Substitutions in a minibinder against a carboxyltransferase domain-containing protein

The target is a carboxyltransferase domain-containing protein from Sphingomonadaceae.

Target sequence: MAVPRPTIHICDDWISINLPDMDRVLAARNILSADVRWTEIVPGIDSIAIQFDPALVSPADAASMASDQISDLTQMAGMSPSTKVIPVCYDAALAPDSEYAAKKLGITTETLSSWHAAQIQRVAMLGFMPGFAYLESMEGCSDIGRLANPRQSVAPGSIGIIGRQSCIYSFDSPGGWPIIGRTPLRLFDPAKDQPALLSAGDTVRFEAISKDAFDHWPQETEQ

Starting binder sequence: SNKYEPYYFPLYLIIVEKFDGELSPSDRAEIRRRFVEEGVIEVFKYLREDLGLDEESVNEVISII

Modelled complex:
Amino acid sequence: MAVPRPTIHICDDWISINLPDMDRVLAARNILSADVRWTEIVPGIDSIAIQFDPALVSPADAASMASDQISDLTQMAGMSPSTKVIPVCYDAALAPDSEYAAKKLGITTETLSSWHAAQIQRVAMLGFMPGFAYLESMEGCSDIGRLANPRQSVAPGSIGIIGRQSCIYSFDSPGGWPIIGRTPLRLFDPAKDQPALLSAGDTVRFEAISKDAFDHWPQETEQ
Amino acid sequence: SNKYEPYYFPLYLIIVEKFDGELSPSDRAEIRRRFVEEGVIEVFKYLREDLGLDEESVNEVISII
Repeated sequence: MAVPRPTIHICDDWISINLPDMDRVLAARNILSADVRWTEIVPGIDSIAIQFDPALVSPADAASMASDQISDLTQMAGMSPSTKVIPVCYDAALAPDSEYAAKKLGITTETLSSWHAAQIQRVAMLGFMPGFAYLESMEGCSDIGRLANPRQSVAPGSIGIIGRQSCIYSFDSPGGWPIIGRTPLRLFDPAKDQPALLSAGDTVRFEAISKDAFDHWPQETEQ
Repeated sequence: SNKYEPYYFPLYLIIVEKFDGELSPSDRAEIRRRFVEEGVIEVFKYLREDLGLDEESVNEVISII
């Protein structure tokens, strides 16, 4: 069974390589991480982005090197990343699109939280902004699509849903995902040794919390 | 060193591909600066207001986030 040759895109001091699925993206990350000439490696949904120092490696050589290094992804090392439990408040005050989402699912807004929280999710990538998590449900599916008119500002911690995918906004940003809840957790903290709360490959379970619990969520005082 | 820039790269690449041929090297440098120093909202304001790029195309990129 031959793997199609990946599409490679060179952009400034980065290479982006398209890969067919998340397992191959994670395998590629593991292989590429062995070469210290890659200054950054960022897994995506169906691609992997890698940075090189153009003073040391030409873009063409970097593309060749990366392609050669990931030419055989059939031997995927099993990593068992952690399981994370993410508290989410699904209250209407934090969930402007819950009626839209519930309608598409054929359920009530009261049922939406239990439906979403019951799904086991896997972090497909971190990107778009620091700590932004893009997740894929292992079993859920919906007809929920993008908003017709994207919002110019989406609050940090907001939980979006499209199809079988969820996202967690890490910072204030524009966005086109329907929003069904909000987590009180910080997704990115530059003061920590590991600034991002989630890592590609992590298993995530959402846990519904009340609005009162959300409003009184303990804040870190020193880290 | 810039802890934030690697995380913005996937979105930066989407922008560069979407507006291929419409972004000068200085435009791209300013986009990268805004990601790091000002945030995603200011990047999209730059695309729309300063560069005057097609509004429908900008909204298509926003819809990915």

Every structure and outcome here is a computed prediction, with nothing measured in a lab.

Problem: The model cannot place the starting binder reliably, so its P10 and E17, both in helix 1, have no contacts to go on. What does P10Y+E17K do?

Solution: The design ranks higher, and both substitutions are kept. Y10 lies against target V42, G44, A49, M125 and F128, and hydrogen-bonds to S47 and the nearby backbone. K17 meets target H9. Tyrosine may supply an anchor, and removing proline may steady the helix, but neither substitution is tested alone.

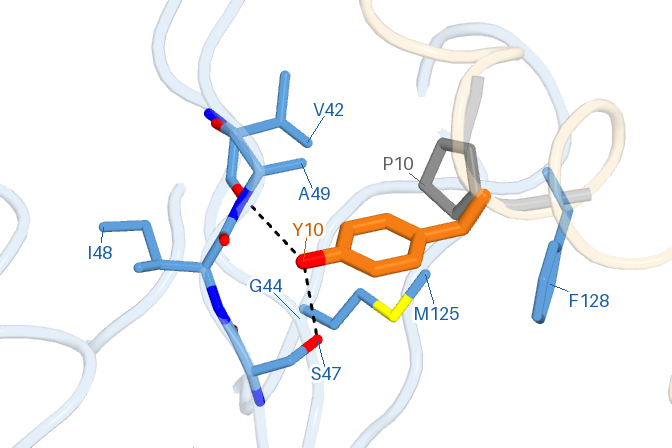
P10Y with target V42, S47, A49, M125 and F128, the old side chain in gray, the new in orange and the target residues in blue. In every panel, a dashed line is a polar contact in that particular model; the text counts only contacts that most of the models share.

Problem: Next door, binder F9 rests on target W14 and A49. What comes of adding a hydroxyl with F9Y?

Solution: The ranking hardly moves, so F9 stays. Tyrosine touches the same residues, suggesting that the shared ring does the work.

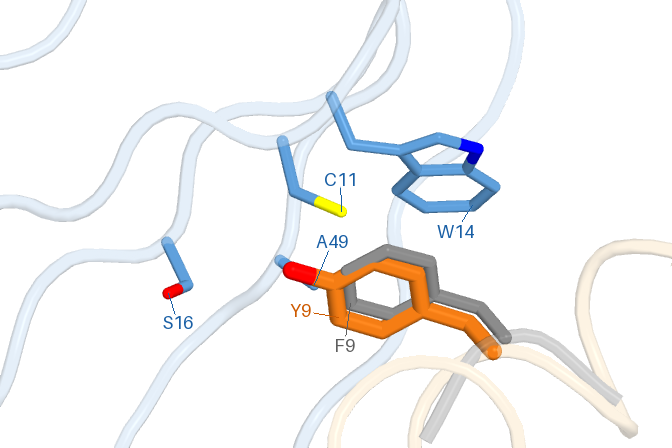
F9Y with target C11, W14, S16 and A49.

Problem: Binder F9 sits on target W14 and A49, while I41, in helix 3, touches target D172 and S173. How does F9K+I41M fare?

Solution: By the model, this design is less likely to bind, and it is dropped. It has no reliable placement from which to read contacts. Trading a ring for a charge beside target W14 is a plausible cause, though methionine may share the blame.

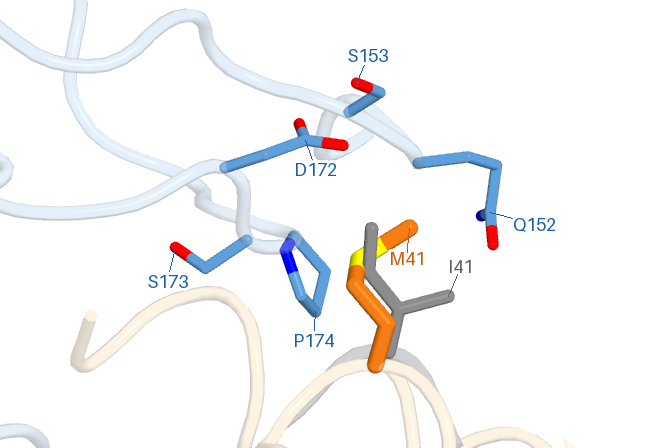
I41M with target Q152, D172, S173 and P174.

Problem: Binder F44, in helix 3, leans on target P174. Does F44L make a difference?

Solution: The design ranks about level, and F44 remains. Leucine still reaches P174, although binder V40 loses touch with target M129 and P174. A smaller hydrophobic side chain seems sufficient here.

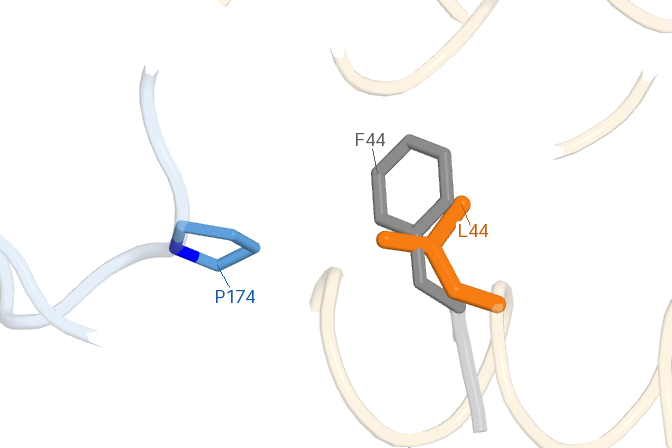
F44L with target P174.

Problem: Binder K17 lies against target H9. What happens when K17L removes its charge?

Solution: The modelled interface holds steady, and K17 is retained. Leucine only grazes H9, so neither the lysine's charge nor its contact appears essential.

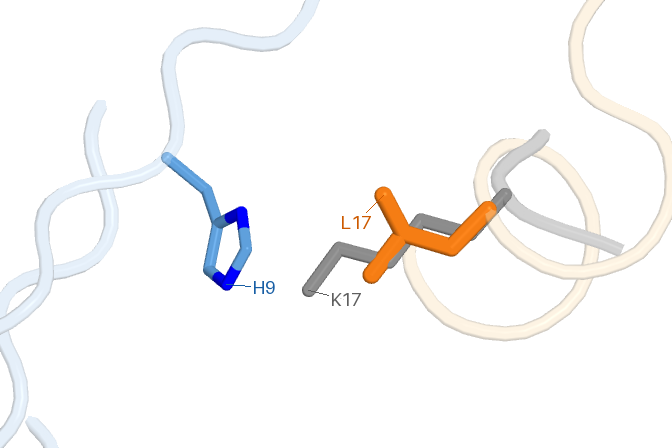
K17L with target H9.

Problem: In helix 1, binder L13 touches target C11. What follows from trimming it with L13A?

Solution: There is little change in rank, and the substitution is not adopted. Alanine scarcely reaches C11, but binder F9 picks up that contact and binder K3 meets target P190. The leucine's bulk seems dispensable.

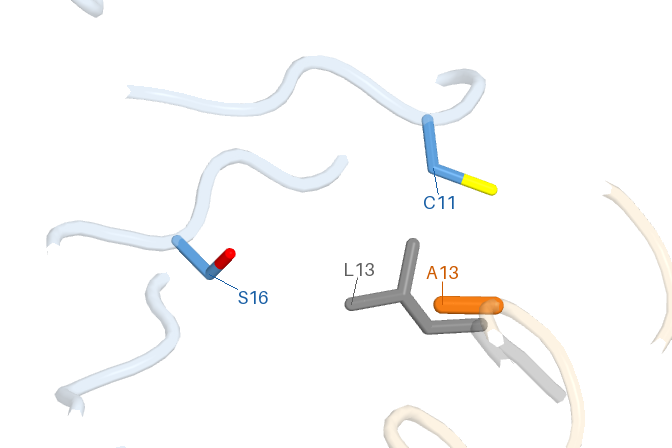
L13A with target C11 and S16.

Problem: Binder I14, in helix 1, contacts target F128, and R32, in helix 2, forms salt bridges with target D12 and D13. Where does I14W+R32K rank?

Solution: It comes out about even with the best design so far, which stands. Tryptophan finds no lasting contact, and lysine keeps only the bridge to D12. The lost contacts may matter little, unless the two substitutions offset each other.

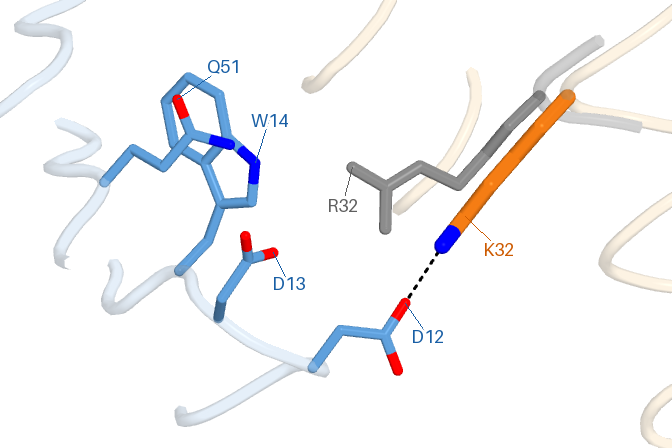
R32K with target D12, D13, W14 and Q51.

Problem: Binder I41 sits against target D172 and S173. What is the effect of I41R?

Solution: The modelled interface improves, and R41 is carried forward. Arginine forms a salt bridge with target D172, hydrogen-bonds to the backbone of Q152 and lies along P174. Its long, positive side chain probably suits this acidic, polar patch better than isoleucine does. The gain comes even though binder I14 and V40 ease away from target F128 and P174, respectively.

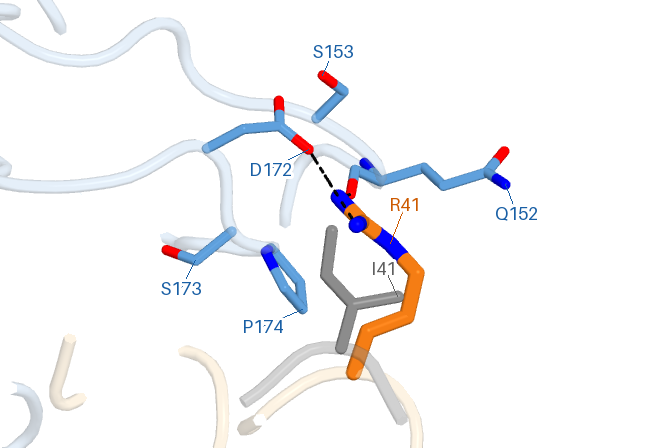
I41R with target Q152, D172, S173 and P174.

Problem: Binder L13 touches target C11. The binder's terminal I65 rests on target F128, while its backbone hydrogen-bonds to target Y169 and G176. What does L13E+I65V bring?

Solution: The model finds this design more likely to bind, and both substitutions stay. E13 hydrogen-bonds to target H9 and S16, and binder Y10 gains contact with target P43 and a hydrogen bond to the G44 backbone. V65 keeps the backbone bonds but here loses F128. Glutamate's polar partners offer the likelier explanation, though the pair is not separated.

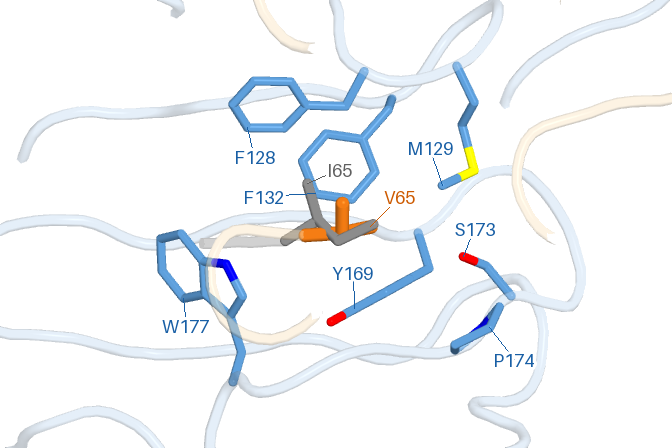
I65V with target F128, Y169, P174 and W177.

Problem: Binder E13 bonds to target H9 and S16, and R28, in helix 2, forms a salt bridge with target D12. How does the model respond to E13W+R28F?

Solution: The design ranks far lower and is discarded, with no dependable position on the target. Bulky aromatics probably cannot stand in for these charged groups, but the cost of each is unknown.

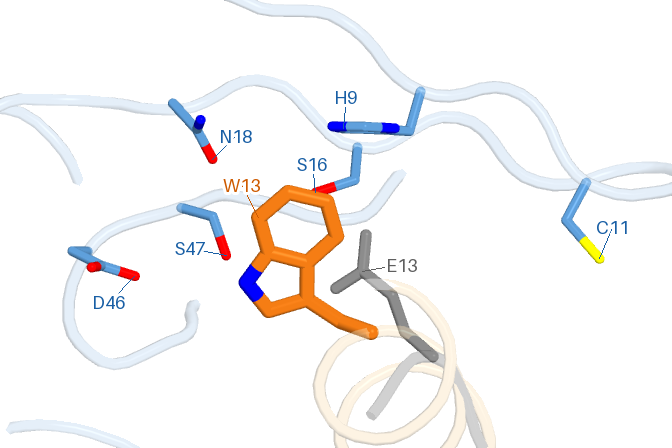
E13W with target H9, C11, S16 and N18.

Problem: Binder E56, in helix 4, has no consistent contact with the target. Does reversing its charge with E56K matter?

Solution: Predicted binding is about the same, so E56 is left in place. Lysine finds no regular partner either, which presumably explains the indifference.

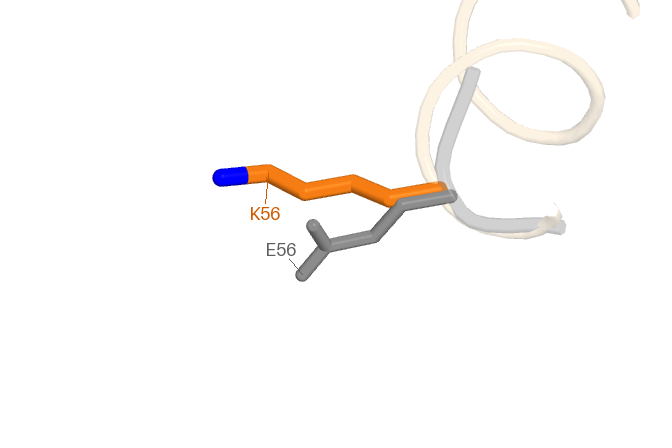
E56K, with no target residue near enough to be drawn.

Problem: Binder E13 engages target H9 and S16, while R41 engages target Q152, D172 and P174. What results from E13L+R41I?

Solution: The modelled interface deteriorates sharply, and the pair is rejected. Leucine returns to target C11, and isoleucine lies against target D172, S173 and P174. Both still touch the target, so the missing hydrogen bonds and salt bridge are the likely cost.

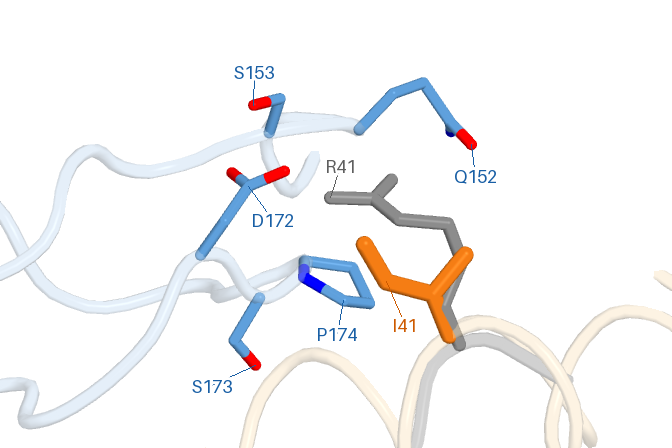
R41I with target Q152, D172, S173 and P174.

Problem: Binder R41 pairs with target D172 and bonds to the Q152 backbone. What does R41L do on its own?

Solution: By the model, the design is much less likely to bind, and R41 stays. Leucine covers target D172, S173 and P174 without those polar bonds. In helix 4, binder N59 and I62 lose target P150, and the I64 backbone trades target W177 for R146. This isolates position 41, where arginine may also help seat the neighbouring helix.

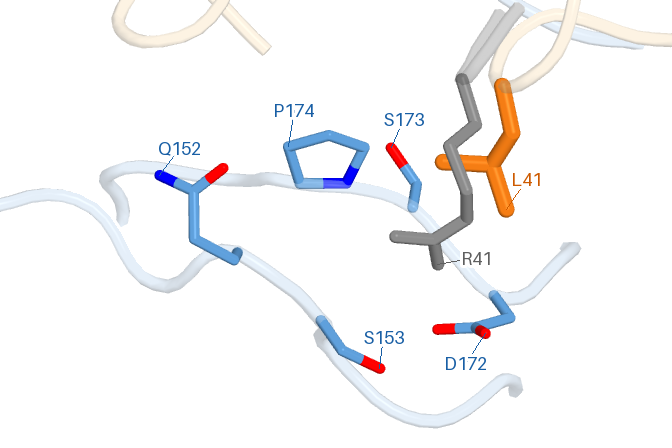
R41L with target Q152, D172, S173 and P174.

Problem: Binder R41 bridges to target D172, while I64, in helix 4, touches target F128 and bonds through its backbone to target W177. How does R41I+I64L compare?

Solution: It ranks far below the best design so far and is set aside. I41 lacks the arginine's polar bonds. L64 still touches F128, but its backbone now bonds to target Y134. Losing arginine could account for the drop, leaving the effect of I64L uncertain.

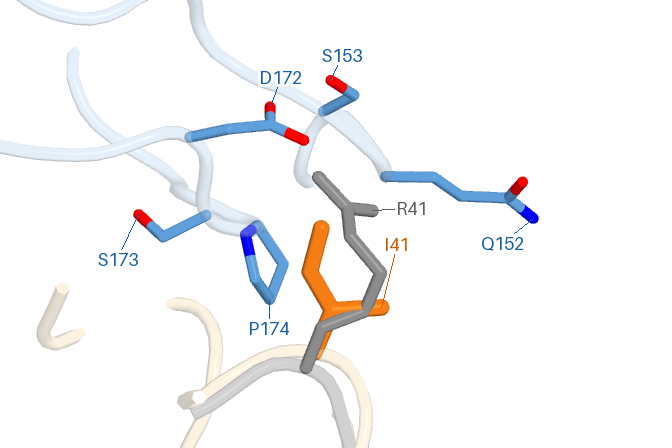
R41I with target Q152, S153, D172 and P174.

Problem: Binder I14 now only brushes target F128. What happens with I14H?

Solution: The design ranks higher, and H14 is kept. Histidine makes no persistent contact with the target, so the contacts do not explain the gain.

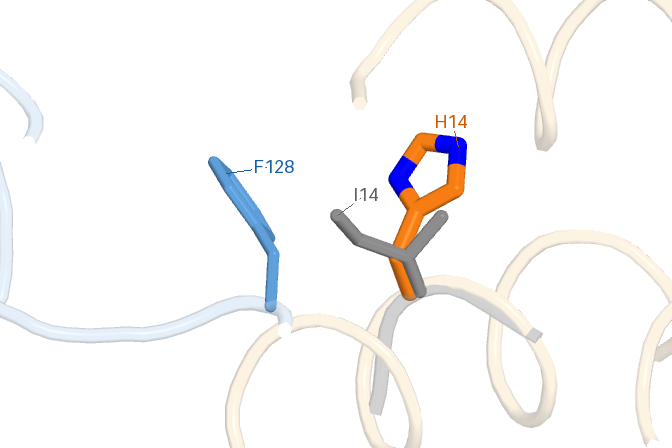
I14H with target F128.

The best design overall carries P10Y+L13E+I14H+E17K+I41R+I65V. It ranks far above the start, and its interface is confidently predicted.

Final binder sequence: SNKYEPYYFYLYEHIVKKFDGELSPSDRAEIRRRFVEEGVREVFKYLREDLGLDEESVNEVISIV

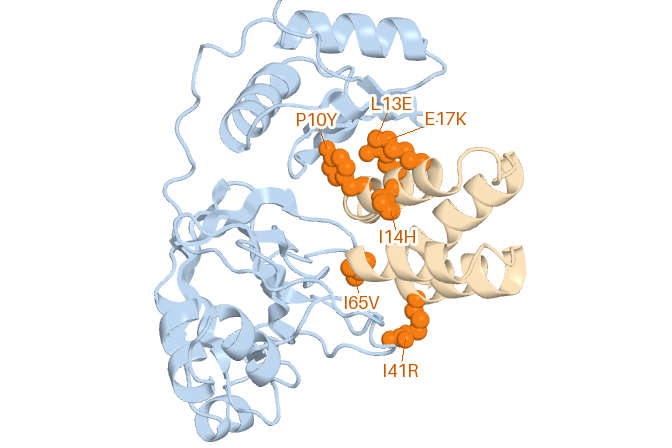
The whole final complex, with the target in pale blue, the binder in pale orange and the side chains that differ from the start as orange spheres.

The predictions favor a binder whose helix 1 combines aromatic packing with hydrogen bonds. That means phenylalanine or tyrosine at 9 against target W14 and A49, tyrosine at 10 among target V42, S47 and A49, and glutamate at 13 facing target H9 and S16, although Y10 and E13 each arrive with a second substitution. Histidine is preferred to isoleucine at 14, for reasons that remain unclear. In helix 3, arginine at 41 has the strongest support, pairing with target D172 and reaching the Q152 backbone.

Around these, binder R28 and R32 offer positive charge to the target's D12 and D13 patch, and binder residues 63 to 65 use their backbone to bond with target R146, W177, Y169 and G176. Binder positions 17, 44 and 56 tolerate the alternatives tried. The predictions argue against isoleucine or leucine at 41 and, on the evidence of paired substitutions only, against lysine at 9 or bulky aromatics at 13 and 28.